Nanobody mutations against a Pseudomonas peptidase inhibitor I78 family protein

Target sequence: MREDGPAHVGPSNFNRKNTMTNEEVLRTLAHLVGTPYAPALKDTIRTLTGRTRVVGPNEMCTREYDVERIQIKAGADLLIQGFDFN

Starting nanobody, numbered sequentially along its chain: QVQLVESGGGLVQSGDSLRLSCTASGRTDGISTMGWYRQAPGKRRELVADIARGGTTNYADSVKGRFTISRDNTKDTVYLQMNSLKPEDTAVYYCNALDSRRLRLYWGKGTQVTVSS

Structure prediction before any mutation:
Amino acid sequence: MREDGPAHVGPSNFNRKNTMTNEEVLRTLAHLVGTPYAPALKDTIRTLTGRTRVVGPNEMCTREYDVERIQIKAGADLLIQGFDFN
Amino acid sequence: QVQLVESGGGLVQSGDSLRLSCTASGRTDGISTMGWYRQAPGKRRELVADIARGGTTNYADSVKGRFTISRDNTKDTVYLQMNSLKPEDTAVYYCNALDSRRLRLYWGKGTQVTVSS
Repeated sequence: MREDGPAHVGPSNFNRKNTMTNEEVLRTLAHLVGTPYAPALKDTIRTLTGRTRVVGPNEMCTREYDVERIQIKAGADLLIQGFDFN
Repeated sequence: QVQLVESGGGLVQSGDSLRLSCTASGRTDGISTMGWYRQAPGKRRELVADIARGGTTNYADSVKGRFTISRDNTKDTVYLQMNSLKPEDTAVYYCNALDSRRLRLYWGKGTQVTVSS
């Protein structure tokens, strides 16, 4: 919840870049569902969300649980099915 | 853990109305937002409208004034009333549900809406 509404003006806007919630991430990335995965998509997702840790389908990642790490899910056909946070 | 079943699509003429519905089943206790996306051939899937459990709605500019989203929380069902349909509304319409507790988006299989001139 980083939307301050129409009445909120002034310098508070400069603090937005690292505040996207996981809900907002899911909504921002929803249009990618049904599209083919390619490795370059990780950089696009980083740009769209401000998240640095993005893991593609079938990639190895650390065993650490990270609620901010975006896991891309895809089927055997490499079409994107969704996104998890782990 | 959540299944979404859409109904109400079909072939209609320009100017006609259709009503879509979508019912969620399974572990629905965390669902906060339900809504509709659409995808025409060769285009990206786009938001049409969504509605929060508390009733707050959001609409794409292209459908404002023509489409109305509503929700029955006792049935976990979302409705999209589509009036004044145009050929450019032709698409597969996908039901969508956000589970805010589990941080997961669920998608239906989609229902085809075709609007002929």

All structures and binding effects here are computed estimates that only experiments could confirm.

1. Problem: The binder's D29, in CDR1, makes no lasting target contact. True or false: D29→S would boost affinity. Solution: False; predicted affinity stays level. Serine finds no partner either, and the starting design remains the reference, the best design so far.

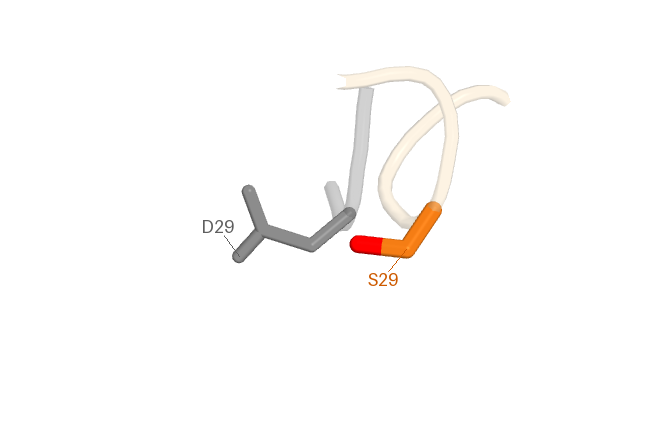
D29→S, with the old side chain gray and the new one orange; target residues, otherwise blue, are too distant to appear. Throughout, dashed lines are the polar contacts of just the one model drawn; the text counts only contacts that most of the models share.

2. Problem: L103, in CDR3, rests against the target's N22 and F85. Suppose someone swaps in L103→P. Would that be an upgrade for binding? Solution: Yes, a large predicted upgrade, and this design becomes the reference. Proline keeps both contacts and adds the target's helical E23 and L26. Its compact ring probably fits between helix and strand while stiffening the binder's loop.

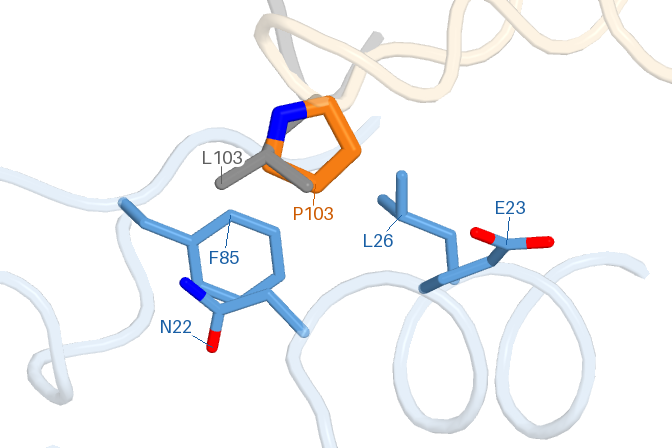
L103→P with target residues N22, E23, L26 and F85.

3. Problem: S100, in CDR3, only grazes the target's E23. Tell me whether the S100→N variant gains or loses affinity. Solution: Neither; computed affinity is about unchanged, and the reference stands. Asparagine also just brushes E23, so exchanging these polar side chains seems to matter little.

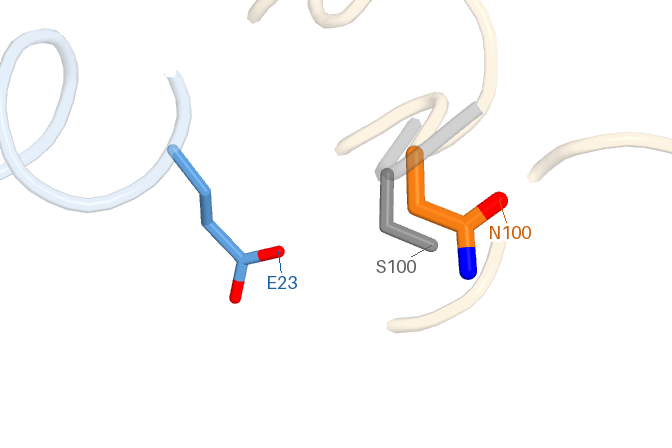
S100→N beside the target's E23.

4. Problem: L98, in CDR3, lies against the target's E23. Does L98→Y compromise binding relative to the reference? Solution: Yes, it compromises predicted binding, so leucine stays. Tyrosine touches the target's E23 and L26, and binder N96 gains a hydrogen bond to target R27, but binder P103 loses L26. The larger ring may disturb the proline's fit.

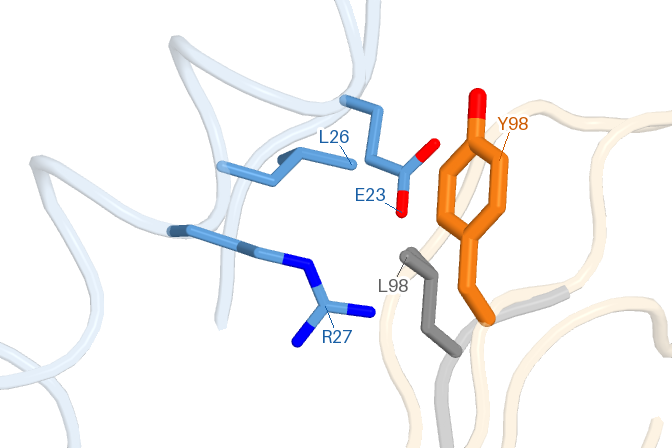
L98→Y with target residues E23, L26 and R27.

5. Problem: S32, in CDR1, has no consistent partner on the target. What's the effect of S32→P on binding? Solution: Neutral, by prediction. Proline forms no stable contact either, and the reference keeps serine.

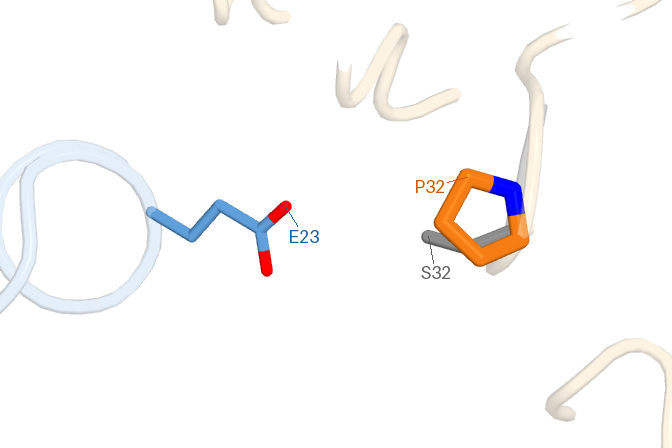
S32→P with the target's E23.

6. Problem: N58, in CDR2, makes no sustained target contact. True or false: N58→A would boost affinity. Solution: False; modelled affinity stays level. Alanine is equally uninvolved, suggesting that this side chain contributes little, and the mutation is not kept.

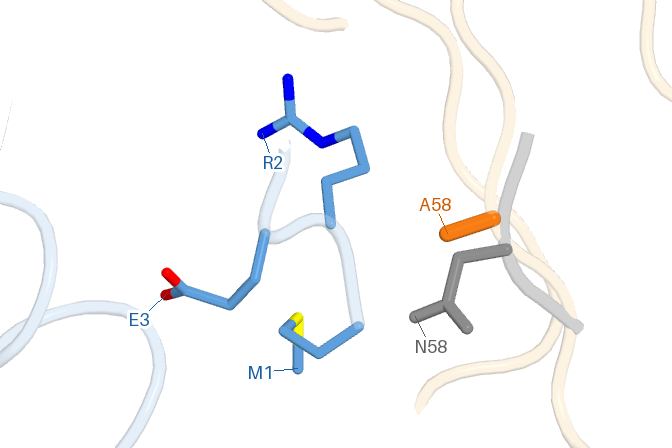
N58→A with target residues M1, R2 and E3.

7. Problem: T33, in CDR1, brushes the target's R27, while CDR2's R53 and G54 have no regular partners. Would swapping in T33→W/R53→S/G54→S be an upgrade? Solution: Yes, a predicted upgrade, and all three mutations enter the reference. W33 lies against R27, while neither serine engages the target. Binder L98 gains contact with R27 and binder L105 with target A30, although framework R44 loses its hydrogen bond and packing with target H31. An aromatic ring against arginine is a plausible source of the gain, but no mutation here is tested alone.

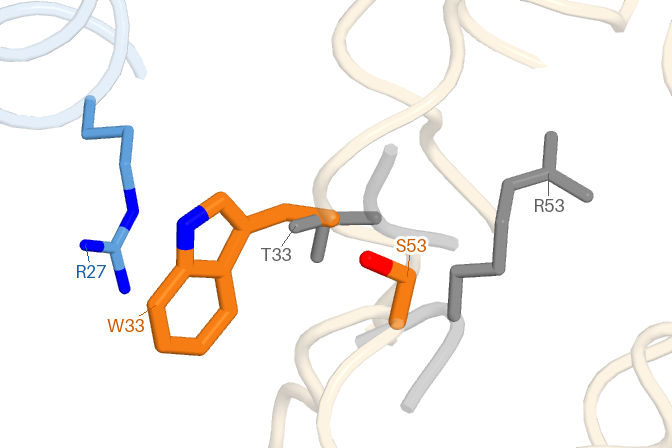
T33→W/R53→S with the target's R27.

8. Problem: In the reference, binder S32 grazes target E23, binder S100 rests against it, and CDR3's L105 contacts target L26 and A30. Tell me whether S32→V/S100→G/L105→P gains or loses affinity. Solution: It loses a great deal of predicted affinity and is dropped. No reliable bound arrangement emerges, so contacts cannot explain the loss. Glycine may loosen CDR3 and proline may distort it, but the mutations' effects cannot be separated.

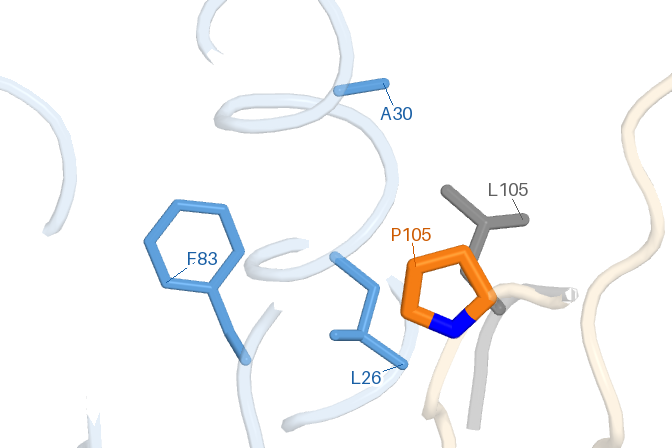
L105→P, overlaid on the reference's pose, with target residues L26, A30 and F83.

9. Problem: R104, in CDR3, forms a salt bridge with the target's D84. Does R104→W compromise binding relative to the reference? Solution: No, it's a predicted improvement and becomes the reference. Tryptophan spreads over the target's strand residues K73, Q81, G82, F83 and D84. Binder R102 takes over the salt bridge, and binder L98 gains contact with target L26. The broad ring probably helps by covering the strands while D84 still has a charged partner.

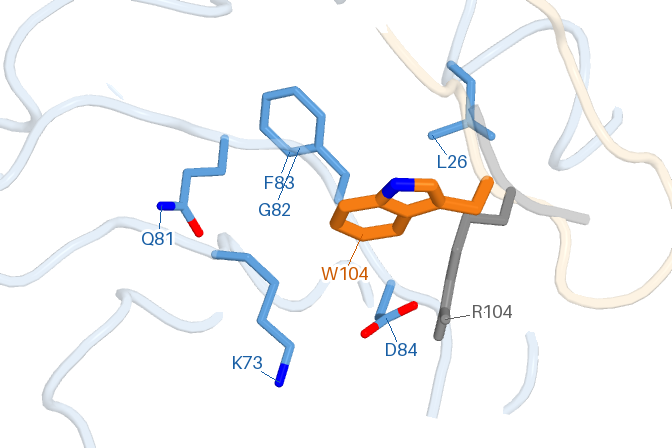
R104→W with target residues L26, K73, Q81, G82, F83 and D84.

10. Problem: Binder W33 touches target R27, binder L98 touches target E23, L26 and R27, and binder L105 touches target A30. What's the effect of W33→L/L98→D/L105→I? Solution: Negative, and strongly so in the prediction; the reference stands. The design cannot be placed on the target with confidence. Putting aspartate near the acidic E23 could be costly, though either other mutation may share the blame.

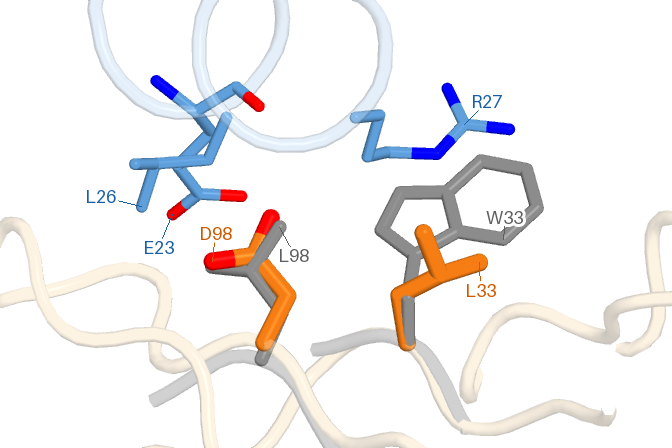
W33→L/L98→D, overlaid on the reference's pose, with target residues E23, L26 and R27.

11. Problem: The binder's P103 nestles among the target's N22, E23, L26 and F85. True or false: P103→D would boost affinity. Solution: False; predicted affinity goes down, and proline stays. Aspartate hydrogen-bonds to N22 and still touches N22 and F85, but gives up E23 and L26. Binder R102 also loses its salt bridge to target D84. The new polar bond apparently cannot replace the ring's fit.

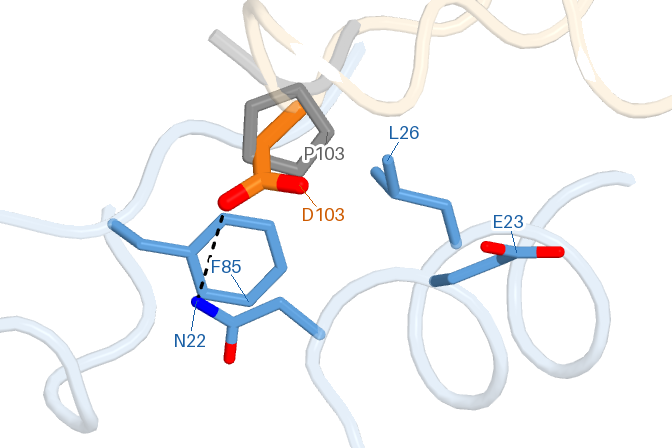
P103→D with target residues N22, E23, L26 and F85.

12. Problem: Suppose someone swaps in P103→S, replacing the same binder proline between the target's helix and F85. Would that be an upgrade? Solution: No, a large predicted downgrade, which is discarded. Serine retains only F85, and the bridge from binder R102 to target D84 again disappears. A small polar residue probably supplies neither proline's nonpolar surface nor its backbone restraint.

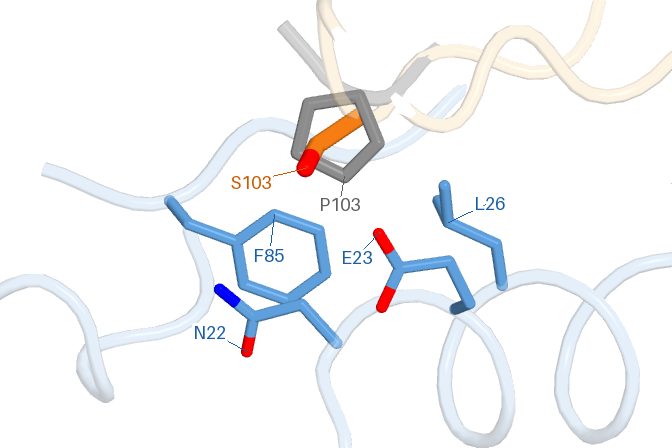
P103→S with target residues N22, E23, L26 and F85.

13. Problem: The binder's L98 sits against the target's E23, L26 and R27. Tell me whether L98→F gains or loses affinity. Solution: It loses predicted affinity heavily, so leucine stays. Phenylalanine keeps E23 and L26 but not R27. Binder S32 loses a hydrogen bond to E23, and binder P103 and L105 lose target N22 and A30, respectively. New hydrogen bonds from binder W33 to E23 and binder R44 to target H31 do not compensate. As with tyrosine, a bulky ring seems to unsettle its neighbors.

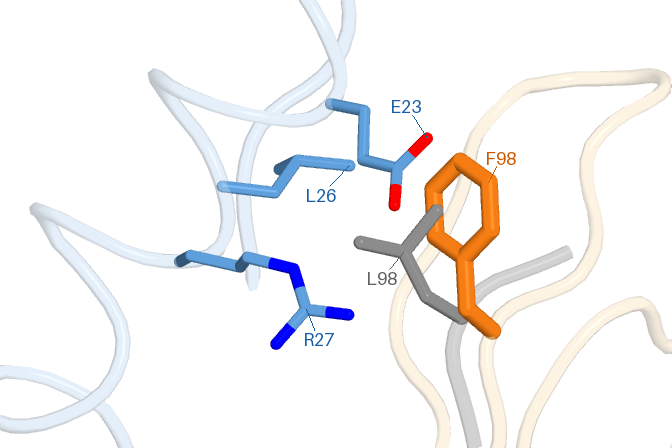
L98→F with target residues E23, L26 and R27.

14. Problem: Binder S32 hydrogen-bonds to target E23, CDR2's D50 forms a salt bridge with target R27, and binder P103 touches target N22, E23, L26 and F85. Does S32→N/D50→E/P103→A compromise binding? Solution: Yes, it severely compromises modelled binding and is set aside. E50 preserves the bridge, but N32 only skims E23 and A103 retains only F85. Binder R102 loses target D84, and binder W104 loses target K73 and Q81, although binder W33 and S100 gain contacts with E23. Removing proline is a likely contributor, given the single mutations there, but the other changes may also matter.

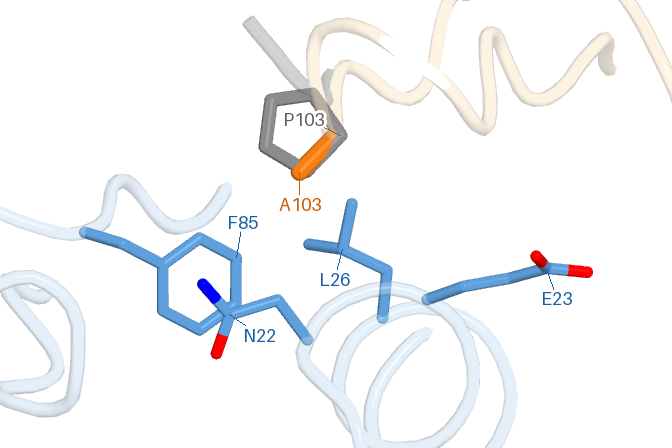
P103→A with target residues N22, E23, L26 and F85.

15. Problem: The binder's L105 leans on the target's A30. What's the effect of L105→V? Solution: Negative, by a wide computed margin, so the reference stands. There is no dependable model of the complex to show why. Valine is shorter and branches nearer the backbone, so it may fall short of the helix or alter CDR3's shape.

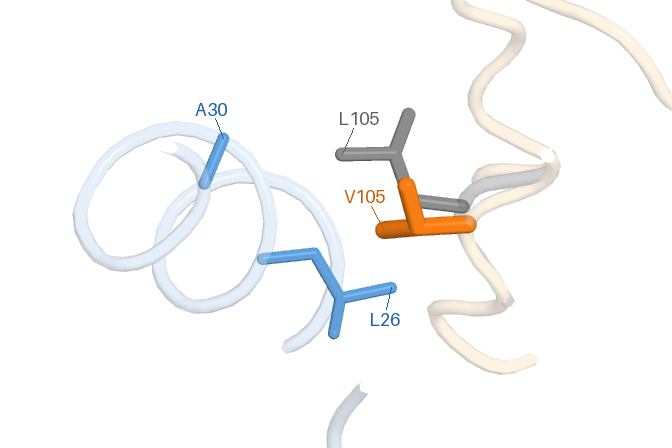
L105→V, overlaid on the reference's pose, with target residues L26 and A30.

16. Problem: Binder S32 hydrogen-bonds to target E23, binder S100 grazes it, and binder D50 pairs with target R27. True or false: S32→R/D50→N/S100→N would boost affinity. Solution: False; predicted affinity falls sharply, and the design is dropped. Its placement on the target is uncertain. Since S100→N alone is neutral in an earlier reference, the likelier causes are the lost charge at 50 or the added bulk at 32.

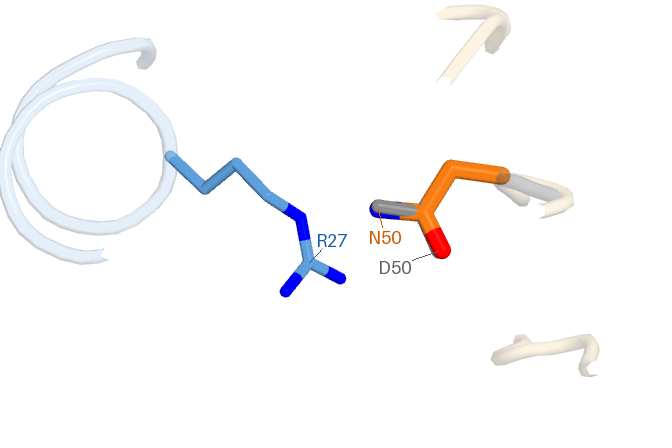
D50→N, overlaid on the reference's pose, with the target's R27.

17. Problem: Suppose someone swaps in L98→H, where the binder's leucine meets target E23, L26 and R27. Would that be an upgrade? Solution: No, a steep predicted downgrade, and leucine stays. No convincing bound structure results. Histidine, like tyrosine and phenylalanine, has a flat ring that may fit this spot less well than a flexible aliphatic chain.

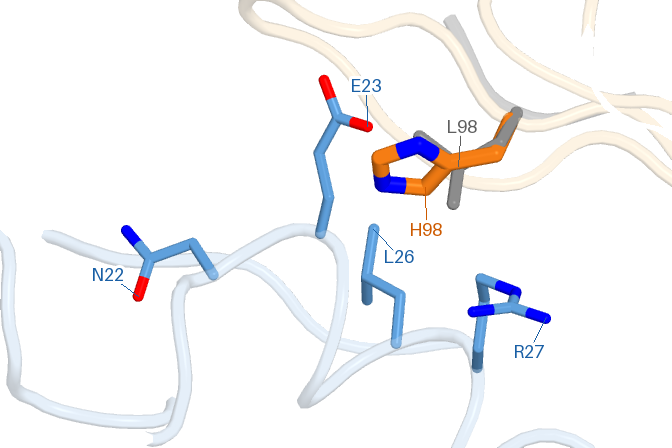
L98→H, overlaid on the reference's pose, with target residues N22, E23, L26 and R27.

18. Problem: The binder's W104 covers the target's K73 and Q81 through D84. Tell me whether W104→N gains or loses affinity. Solution: It loses predicted affinity, so tryptophan stays. Asparagine only brushes target L26, F83 and D84. Binder R45 gains a hydrogen bond to the backbone of target V33, and binder L105 reaches L26, but these apparently cannot replace the ring's broad coverage.

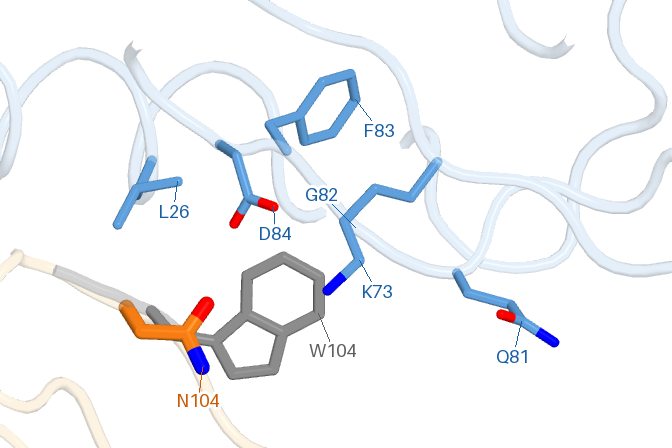
W104→N with target residues L26, K73, Q81, G82, F83 and D84.

The best design overall carries T33→W/R53→S/G54→S/L103→P/R104→W. It is predicted to bind far better than the start, and its interface is modelled with confidence.

Final sequence: QVQLVESGGGLVQSGDSLRLSCTASGRTDGISWMGWYRQAPGKRRELVADIASSGTTNYADSVKGRFTISRDNTKDTVYLQMNSLKPEDTAVYYCNALDSRRPWLYWGKGTQVTVSS

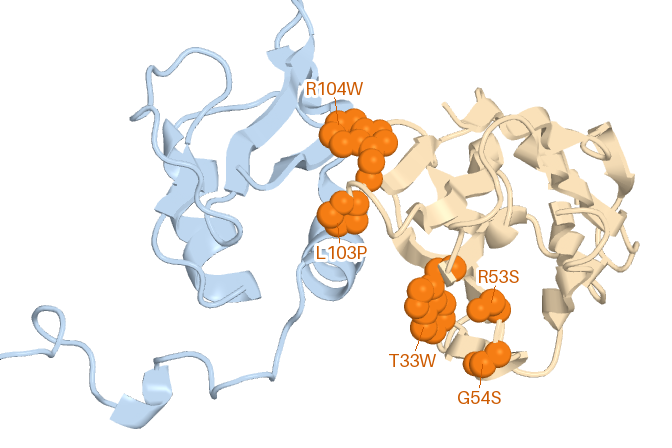
The final complex, with the target pale blue, the binder pale orange and the mutated side chains as orange spheres.

Against this target, the predictions favor a CDR3 that fits closely against both helix and strands. That means proline at binder position 103, between target N22, E23, L26 and F85, and a broad tryptophan at 104 across the strands, with binder R102 pairing with target D84. They also favor leucines at binder positions 98 and 105 along the helix.

Around this core, binder W33 and the acidic D50 meet target R27, binder S32 hydrogen-bonds to target E23, and framework Y37 and W107 rest on target A30, though these contacts' individual contributions are not isolated. The predictions argue against rings at 98, small polar replacements at 103 or 104, and valine at 105, and they show little to gain from the mutations tried at 29 and 58, which lack lasting target contacts.